# Reshaping a nanobody against GroES

The target was the co-chaperonin GroES: MALNIKPLADRVLIEPQPAETKTASGLFIPDTAKEKPQKGTVVAVGNGTKDHNMTVQVGDTVLYGKYAGTELKLEGKDYLIMREDDILAIV

The starting nanobody, numbered sequentially along its chain, was: QVQLQESGGGLVQAGGSLRLSCAASGSISSRYFMTWYRQAPGKQREWVATMNSRGATVYASSVEGRFTLSRDNAKNTVYLQMNSLKPEDTAVYYCNLYQKGRNYWGQGTQVTVSS

Folding the sequences together gives this model.
């Protein structure tokens, strides 16, 4: 079933990639000394506003801050919804 | 139309520094991403660092702590300050502007770091 959510205004819906950092022993070591950017795929894009034309497109791979956006669980999958301005990079 | 002009590349000894410039002209959106990529001979293009329109920066782990982005909004220019250069930083460095779903590229500037 396709997602039944359309972000409003300047919001984008992002499917996060799973956390990928592990040590050689398989132990996960979070980088608490620096904020590490997170990566995800844009899966839906709002229509923008008169003052904000959207820059990203569905299918773009993006980086965003660790605390950016709001978590959303839909049909058992984790997503984030955030303002486009919270996106740090297209990779 | 957007035009990008890179400058500041050259030959430098290991441990040295260079500052690259990317000047943008034309119709610049209030929302954009300005990115440096690099490509060494025989390798795939590598993302280096990005500054978004609010001035937030993010760096590849291979350059974090050594490279710094900055911006001069009056000149529509983004700078990449490259310190503690290593031979593996040798590459053609490309400036990219992503706005309104479109990529704009400069022609690239060669950086060569000798041992």
């Amino acid at each position: 079933m396709a997602l039944n959510i359309k972000p409003l205004a300047d919001r984008v819906l992002i499917e996060p990639q799973p956390a990928e950092t592990k040590t050689a022993s398989g132990l996960f070591i979070p980088d608490t000394a620096k904020e590490k950017p997170q990566k995800g795929t844009v899966v839906a894009v709002g229509n923008g506003t008169k003052d904000h034309n959207m820059t990203v497109q569905v299918g773009d791979t993006v980086l965003y801050g660790k605390y950016a956006g709001t978590e959303l669980k839909l049909e058992g999958k984790d997503y984030l919804i955030m303002r486009e301005d919270d996106i740090l990079a297209i990779v | 139309q957007v035009q990008l002009q890179e400058s500041g590349g050259g030959l430098v000894q290991a441990g040295g520094s260079l500052r690259l410039s990317c000047a943008a002209s034309g119709s610049i959106s209030s929302r954009y991403f300005m990115t440096w990529y690099r490509q060494a001979p025989g390798k795939q293009r590598e993302w280096v660092a990005t500054m978004n329109s609010r001035g937030a920066t993010v760096y590849a782990s291979s350059v974090e702590g050594r490279f710094t982005l900055s911006r001069d909004n009056a000149k529509n220019t983004v700078y990449l300050q490259m310190n503690s250069l290593k031979p593996e930083d040798t590459a053609v460095y490309y400036c990219n502007l992503y706005q309104k779903g479109r990529n704009y590229w400069g022609q690239g500037t060669q950086v060569t770091v000798s041992s």

All structures here were computed, not measured, as was every verdict on whether a change strengthened, weakened or preserved binding.

## Around CDR1

In round 1, F33Y with R54Y seemed, by prediction, to diminish affinity. The binder's F33, in CDR1, had rested against target T55, V56 and the hydrophobic run from I87 to I90, while its R54, in CDR2, had formed a salt bridge with target D85. The variant could not be placed reliably on GroES. A hydroxyl in a greasy site or the loss of a charge pair could each explain the decline. The starting design remained the template, the best design so far and the base for the next substitutions.

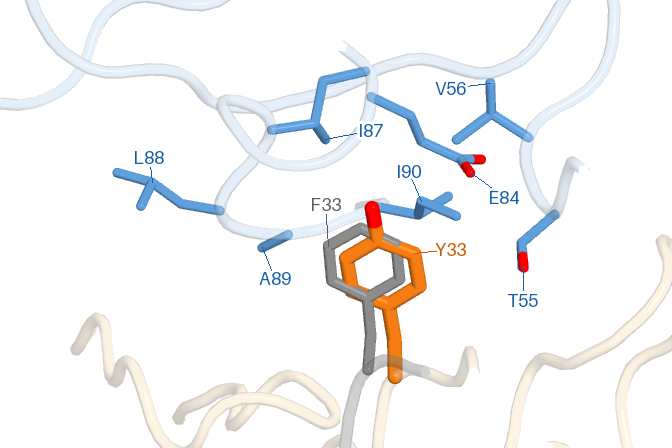
F33Y, with the old side chain in gray, the new one in orange, and target residues including T55, V56 and I87 to I90 in blue. Each close-up shows one of several predicted models, with close polar atoms joined by dashes; the description keeps to bonds found in a majority of the models.

The takeaway for round 2, R31S with F33L, was that predicted binding deteriorated. The binder's R31 had hydrogen-bonded to target H52 and paired with D85. Serine is short and uncharged, and leucine offers less surface than phenylalanine, so both could have thinned the interface. With no dependable structure for the complex, that remained an inference, and the pair was dropped.

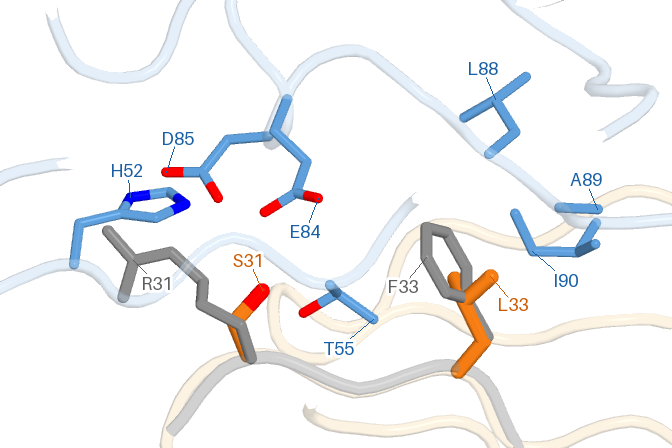
R31S and F33L, laid onto the earlier design's pose, near target H52, D85 and L88 to I90.

The interaction made by round 3's R31Q and K100E variant gained predicted strength over the template. The binder's Q31 gave up the salt bridge to target D85 and the hydrogen bond to H52, but stayed against H52 and made a backbone hydrogen bond to T55. In CDR3, E100 only grazed target N53, M54 and T55, as the lysine had. These contacts did not explain the gain, and neither substitution could claim it alone. Both entered the template.

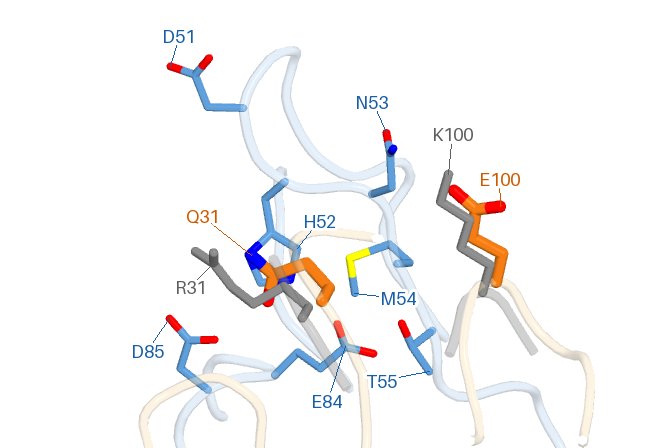
R31Q and K100E beside target D51 to T55 and D85.

With Q31R and E100G installed in round 4, the nanobody was predicted to be an inferior binder. Arginine recovered its bonds to target H52 and D85, and the backbone bond to T55 survived. Glycine at binder position 100 retained only a glancing touch on target T55. Since the arginine added contacts, the glycine was the more natural suspect, perhaps because it loosened CDR3. Neither was kept.

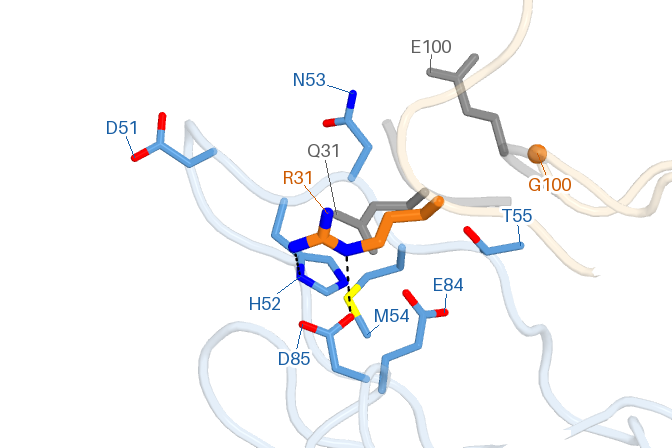
Q31R and E100G with target H52, N53, M54, T55 and D85.

## CDR2 and CDR3 against the target's strands

Round 5's variant, A56T, behaved as a severely compromised binder in the calculations. The binder's A56, in CDR2, had merely brushed target L88, and with threonine there no convincing binding arrangement emerged. So light a contact did not account for so large a loss, though a branched side chain may have crowded the site or disturbed the loop. Alanine stayed.

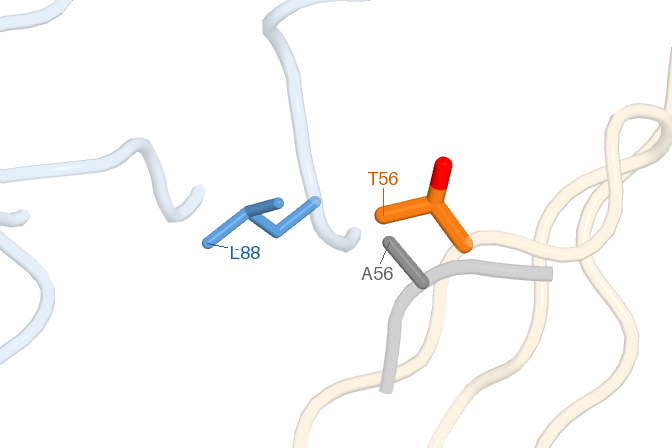
A56T next to target L88.

In round 6, Y98R raised predicted binding. The CDR3 tyrosine had lain against target T55, D60 and I90, hydrogen-bonding to D60. Arginine stayed against T55 and I90, formed a salt bridge with D60, and hydrogen-bonded to Q57 and the backbone of T55. The binder's G101 also gained a backbone hydrogen bond to target Q57.

Arginine plausibly suited this spot because its hydrocarbon stem can lie along an isoleucine while its charged tip reaches an aspartate and nearby polar groups. R98 joined the template.

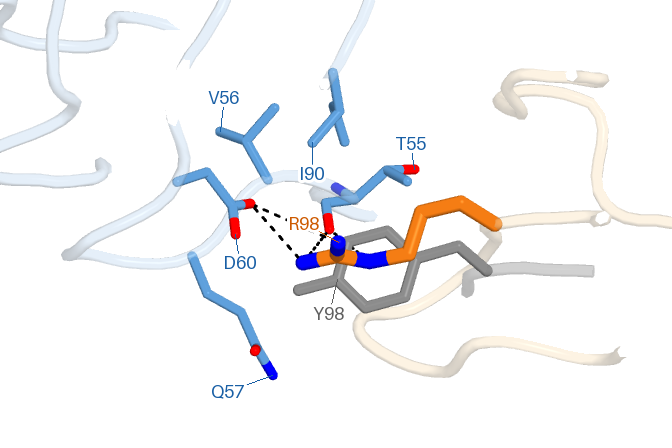
Y98R among target T55, Q57, D60 and I90.

Round 7's V58W seemed to diminish affinity sharply in the prediction. The binder's V58, in CDR2, had nestled against L63 and L88, both in strands of the target. Tryptophan is hydrophobic too, but far larger, and the variant found no reliable fit on GroES. The site probably lacked room for it, and valine was retained.

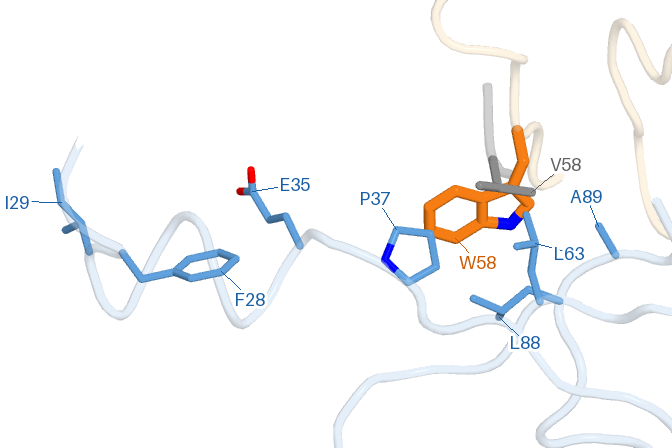
V58W with target L63, L88 and A89, along with F28, I29 and P37.

## The hydrophobic patch around target A89

For F33M, in round 8, the takeaway was weaker predicted binding. Methionine still reached target T55, I87, A89 and I90, but lost the phenylalanine's contacts with V56 and L88. The binder's framework residue W47 picked up a contact with target A89. However, binder Q31 lost its backbone hydrogen bond to target T55, and binder N52 lost its bond to the backbone of I87. A flexible chain apparently could not fill this patch as a flat ring did, so F33 stayed.

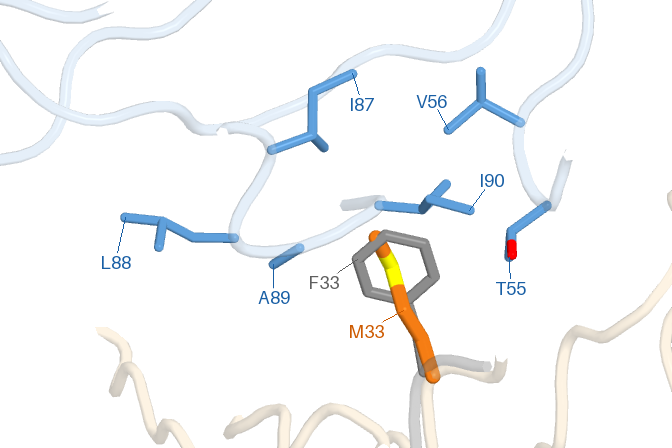
F33M against target T55, V56 and I87 to I90.

The interaction made by the F33L variant in round 9 lost predicted strength against the template. Tested without the partner it had in round 2, leucine held on to only target A89 and I90. Other binder residues made new contacts: Y37 with the backbone of target I90, W47 with A89, and R98 with Q57. These did not compensate, and binder N52 again lost its bond to target I87. Together with the methionine result, this suggested that position 33 needed shape and breadth as well as hydrophobicity. The template was unchanged.

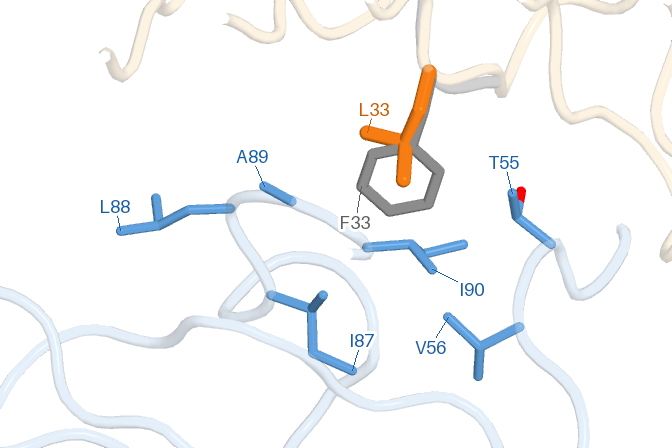
F33L with target A89 and I90, as well as T55, V56, I87 and L88.

With round 10's R54A and V58N installed, the design was expected to be a poorer binder. Alanine abandoned the contact that binder R54 had made with target D85, and asparagine kept target L88 but lost L63. As in round 9, binder Y37 and W47 gained contacts while N52 lost its hydrogen bond. Either shortening the arginine or putting a polar amide beside leucines could have been costly, and both substitutions were discarded.

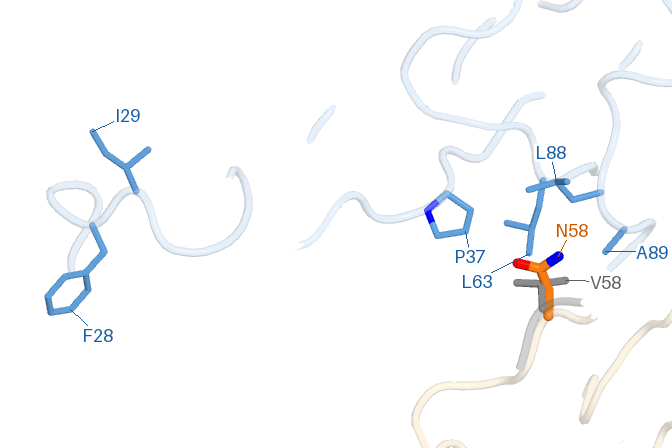
V58N near target L63, L88 and A89.

In round 11, the variant carrying T35F and V58F behaved as a badly compromised binder in the modelling, with no trustworthy placement on the target. The binder's T35 had made no lasting contact with GroES, while V58 had sat against target L63 and L88. The result echoed V58W and fitted the idea that position 58 had little space for a ring, although the added bulk at 35 could also have been responsible. Neither was carried forward.

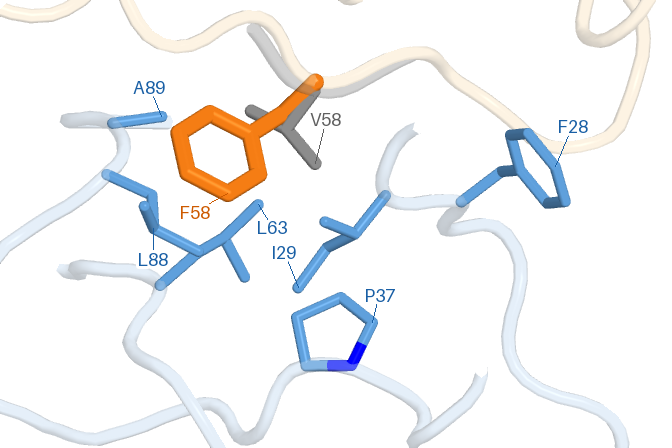
V58F, laid onto the earlier design's pose, near target L63, L88 and A89.

## The target loop from D51 to Q57

In round 12, G101Q raised the computed binding strength. The CDR3 glycine had offered only a backbone hydrogen bond to target Q57. Glutamine lay against T55 and Q57, hydrogen-bonded to the backbone of V56, and paired its own backbone with that of T55. Elsewhere, binder Q31 gained a bond to the backbone of target N53 and binder R98 settled against Q57, while E100 lost a hydrogen bond it had been making to N53.

Loops often leave backbone groups available, and glutamine probably helped by reaching them while covering more surface. Q101 became part of the template.

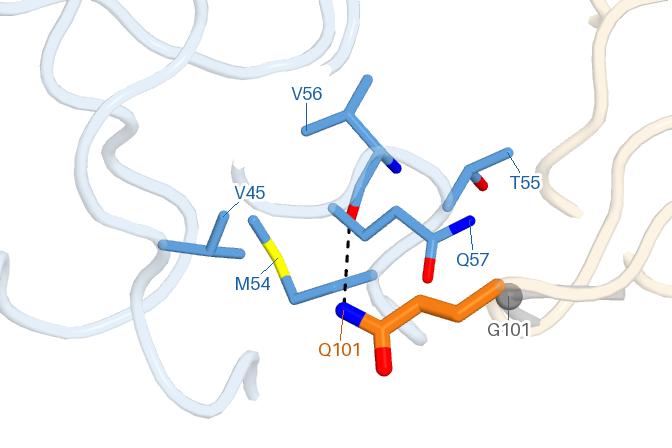
G101Q alongside target T55, V56 and Q57.

Round 13's Q31R with R102Q appeared to enhance predicted affinity. At binder position 31, arginine kept the hydrogen bond to the backbone of target D51 and gave up the one to N53, but added a hydrogen bond to H52 and a salt bridge with D85. Binder N52 bonded to the backbone of target L88, and R98 no longer lay against T55. Position 102, in CDR3, made no persistent target contact with either side chain. The contacts pointed toward R31, though this round alone could not separate the substitutions. Both were adopted.

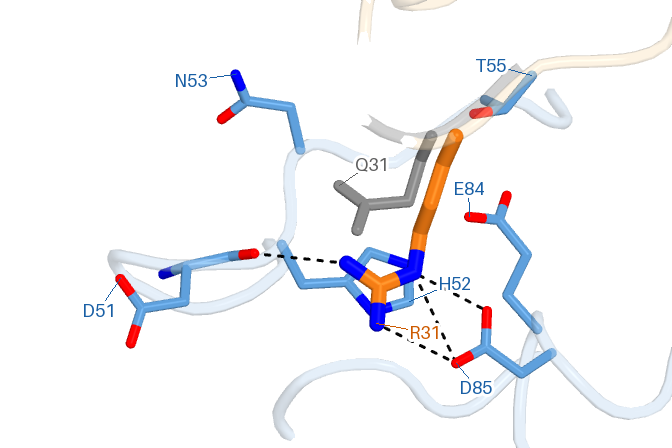
Q31R with target D51, H52, N53 and D85.

The takeaway for E100L, in round 14, was that predicted binding held about steady. In this template the binder's E100 hydrogen-bonded to target N53, whereas leucine simply leaned against it. Binder Y37 gained a bond to the backbone of target I90, and N52 lost its bond to L88. Neither the negative charge nor the hydrogen bond at position 100 looked essential. With no clear gain, the template kept glutamate.

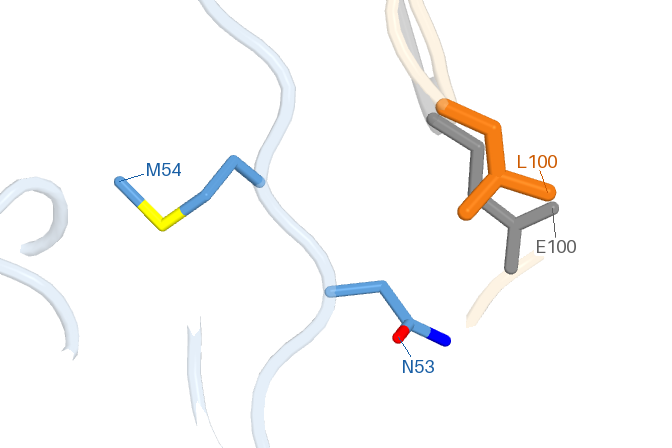
E100L beside target N53 and M54.

The interaction made by round 15's N52K and R98T variant lost a great deal of predicted strength. In CDR2, lysine traded the asparagine's bond to the backbone of target L88 for bonds to the backbone of D85 and I87. It still touched L88, but binder R54 lost contact with D85. In CDR3, threonine lay against target T55 and I90 without the arginine's salt bridge to D60, its contact with Q57 or its hydrogen bond to T55.

New contacts from binder Y37, W47 and Q101 did not rescue the design. Given round 6, losing R98 probably mattered, but the lysine may have shared the blame. The pair was set aside.

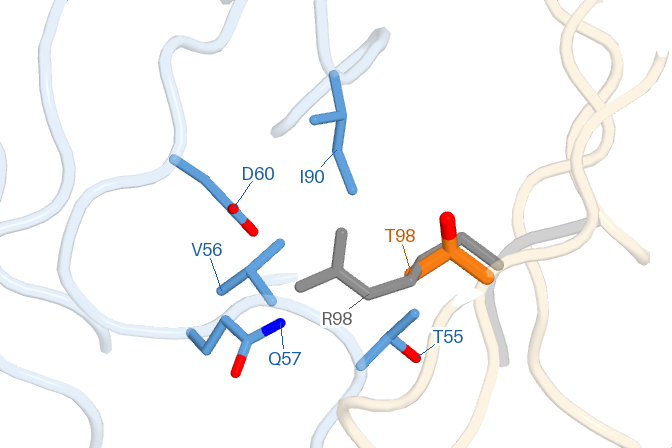
R98T among target T55, Q57, D60 and I90.

With E100N and Q101G installed in round 16, the nanobody came out as an inferior binder in the prediction. Asparagine lost the hydrogen bond to target N53 and only skimmed the loop. Glycine fell back on a backbone bond to target Q57, surrendering the glutamine's contacts with T55 and V56. Binder R98 regained contact with target T55, while N52 lost its bond to L88. Because position 100 had tolerated leucine and Q101 had helped on its own, the glycine was the likelier cause. The template stood.

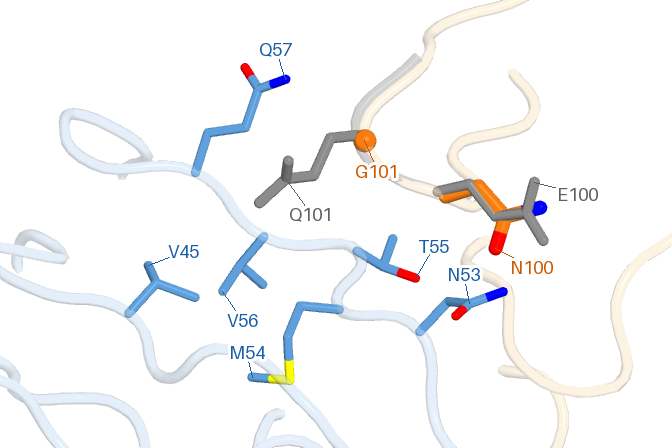
E100N and Q101G along target N53 to Q57.

Round 17's variant, R31Q, behaved as a weaker binder computationally. Glutamine still touched target H52 and hydrogen-bonded to the backbone of D51, and it added bonds involving N53 and T55. It lost the hydrogen bond to H52 and the salt bridge with D85. Binder N52 switched from the backbone of target L88 to I87, Y37 bonded to I90, and R98 lay against T55.

This substitution isolated position 31 and favored arginine in this template, plausibly for its charge pair. It also hinted that the outcomes of rounds 3 and 4 owed more to position 100 or to the surrounding sequence. R31 was kept.

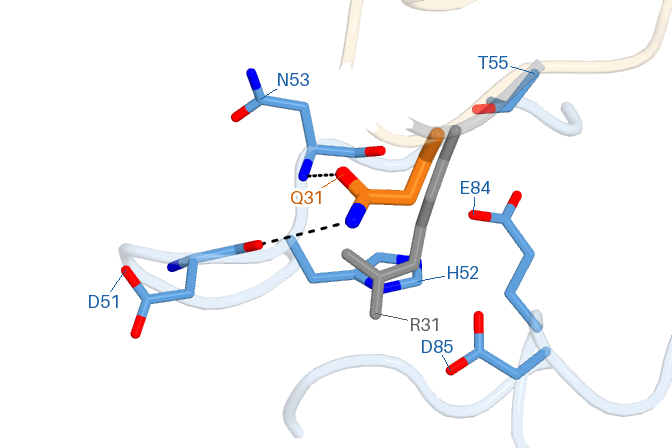
R31Q near target D51, H52, N53, T55 and D85.

## What GroES asks of a binder

The best design overall came from round 13 and carried Y98R, K100E, G101Q and R102Q, all in CDR3. It was predicted to bind far better than the starting nanobody, with a confidently modelled interface.

Its sequence was: QVQLQESGGGLVQAGGSLRLSCAASGSISSRYFMTWYRQAPGKQREWVATMNSRGATVYASSVEGRFTLSRDNAKNTVYLQMNSLKPEDTAVYYCNLRQEQQNYWGQGTQVTVSS

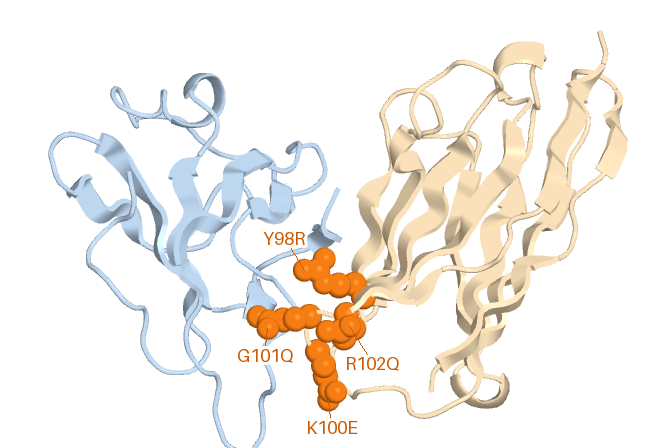
The whole final complex, with GroES in pale blue, the nanobody in pale orange, and side chains that differ from the start as orange spheres.

The predictions favored a closely fitted hydrophobic center. Binder position 33 did best with phenylalanine spread across target T55 and I87 to I90, and position 58 with a compact valine against L63 and L88. Binder W47 and T50, never varied, completed that surface at target L63, V91 and A89.

Around this center, the predictions favored long polar side chains: arginine at binder position 98 for target D60, arginine at 31 for H52 and D85, and glutamine at 101 for the loop from T55 to Q57. Binder R54 also paired with target D85, and N52 bonded to the backbone of L88, though neither was tested alone. Position 100 accepted glutamate or leucine about equally.

The predictions argued against leucine or methionine at binder position 33, large rings at 58, threonine in place of A56, and trimming the side chains at 98 or 101. New contacts elsewhere repeatedly failed to make up for weakening these positions.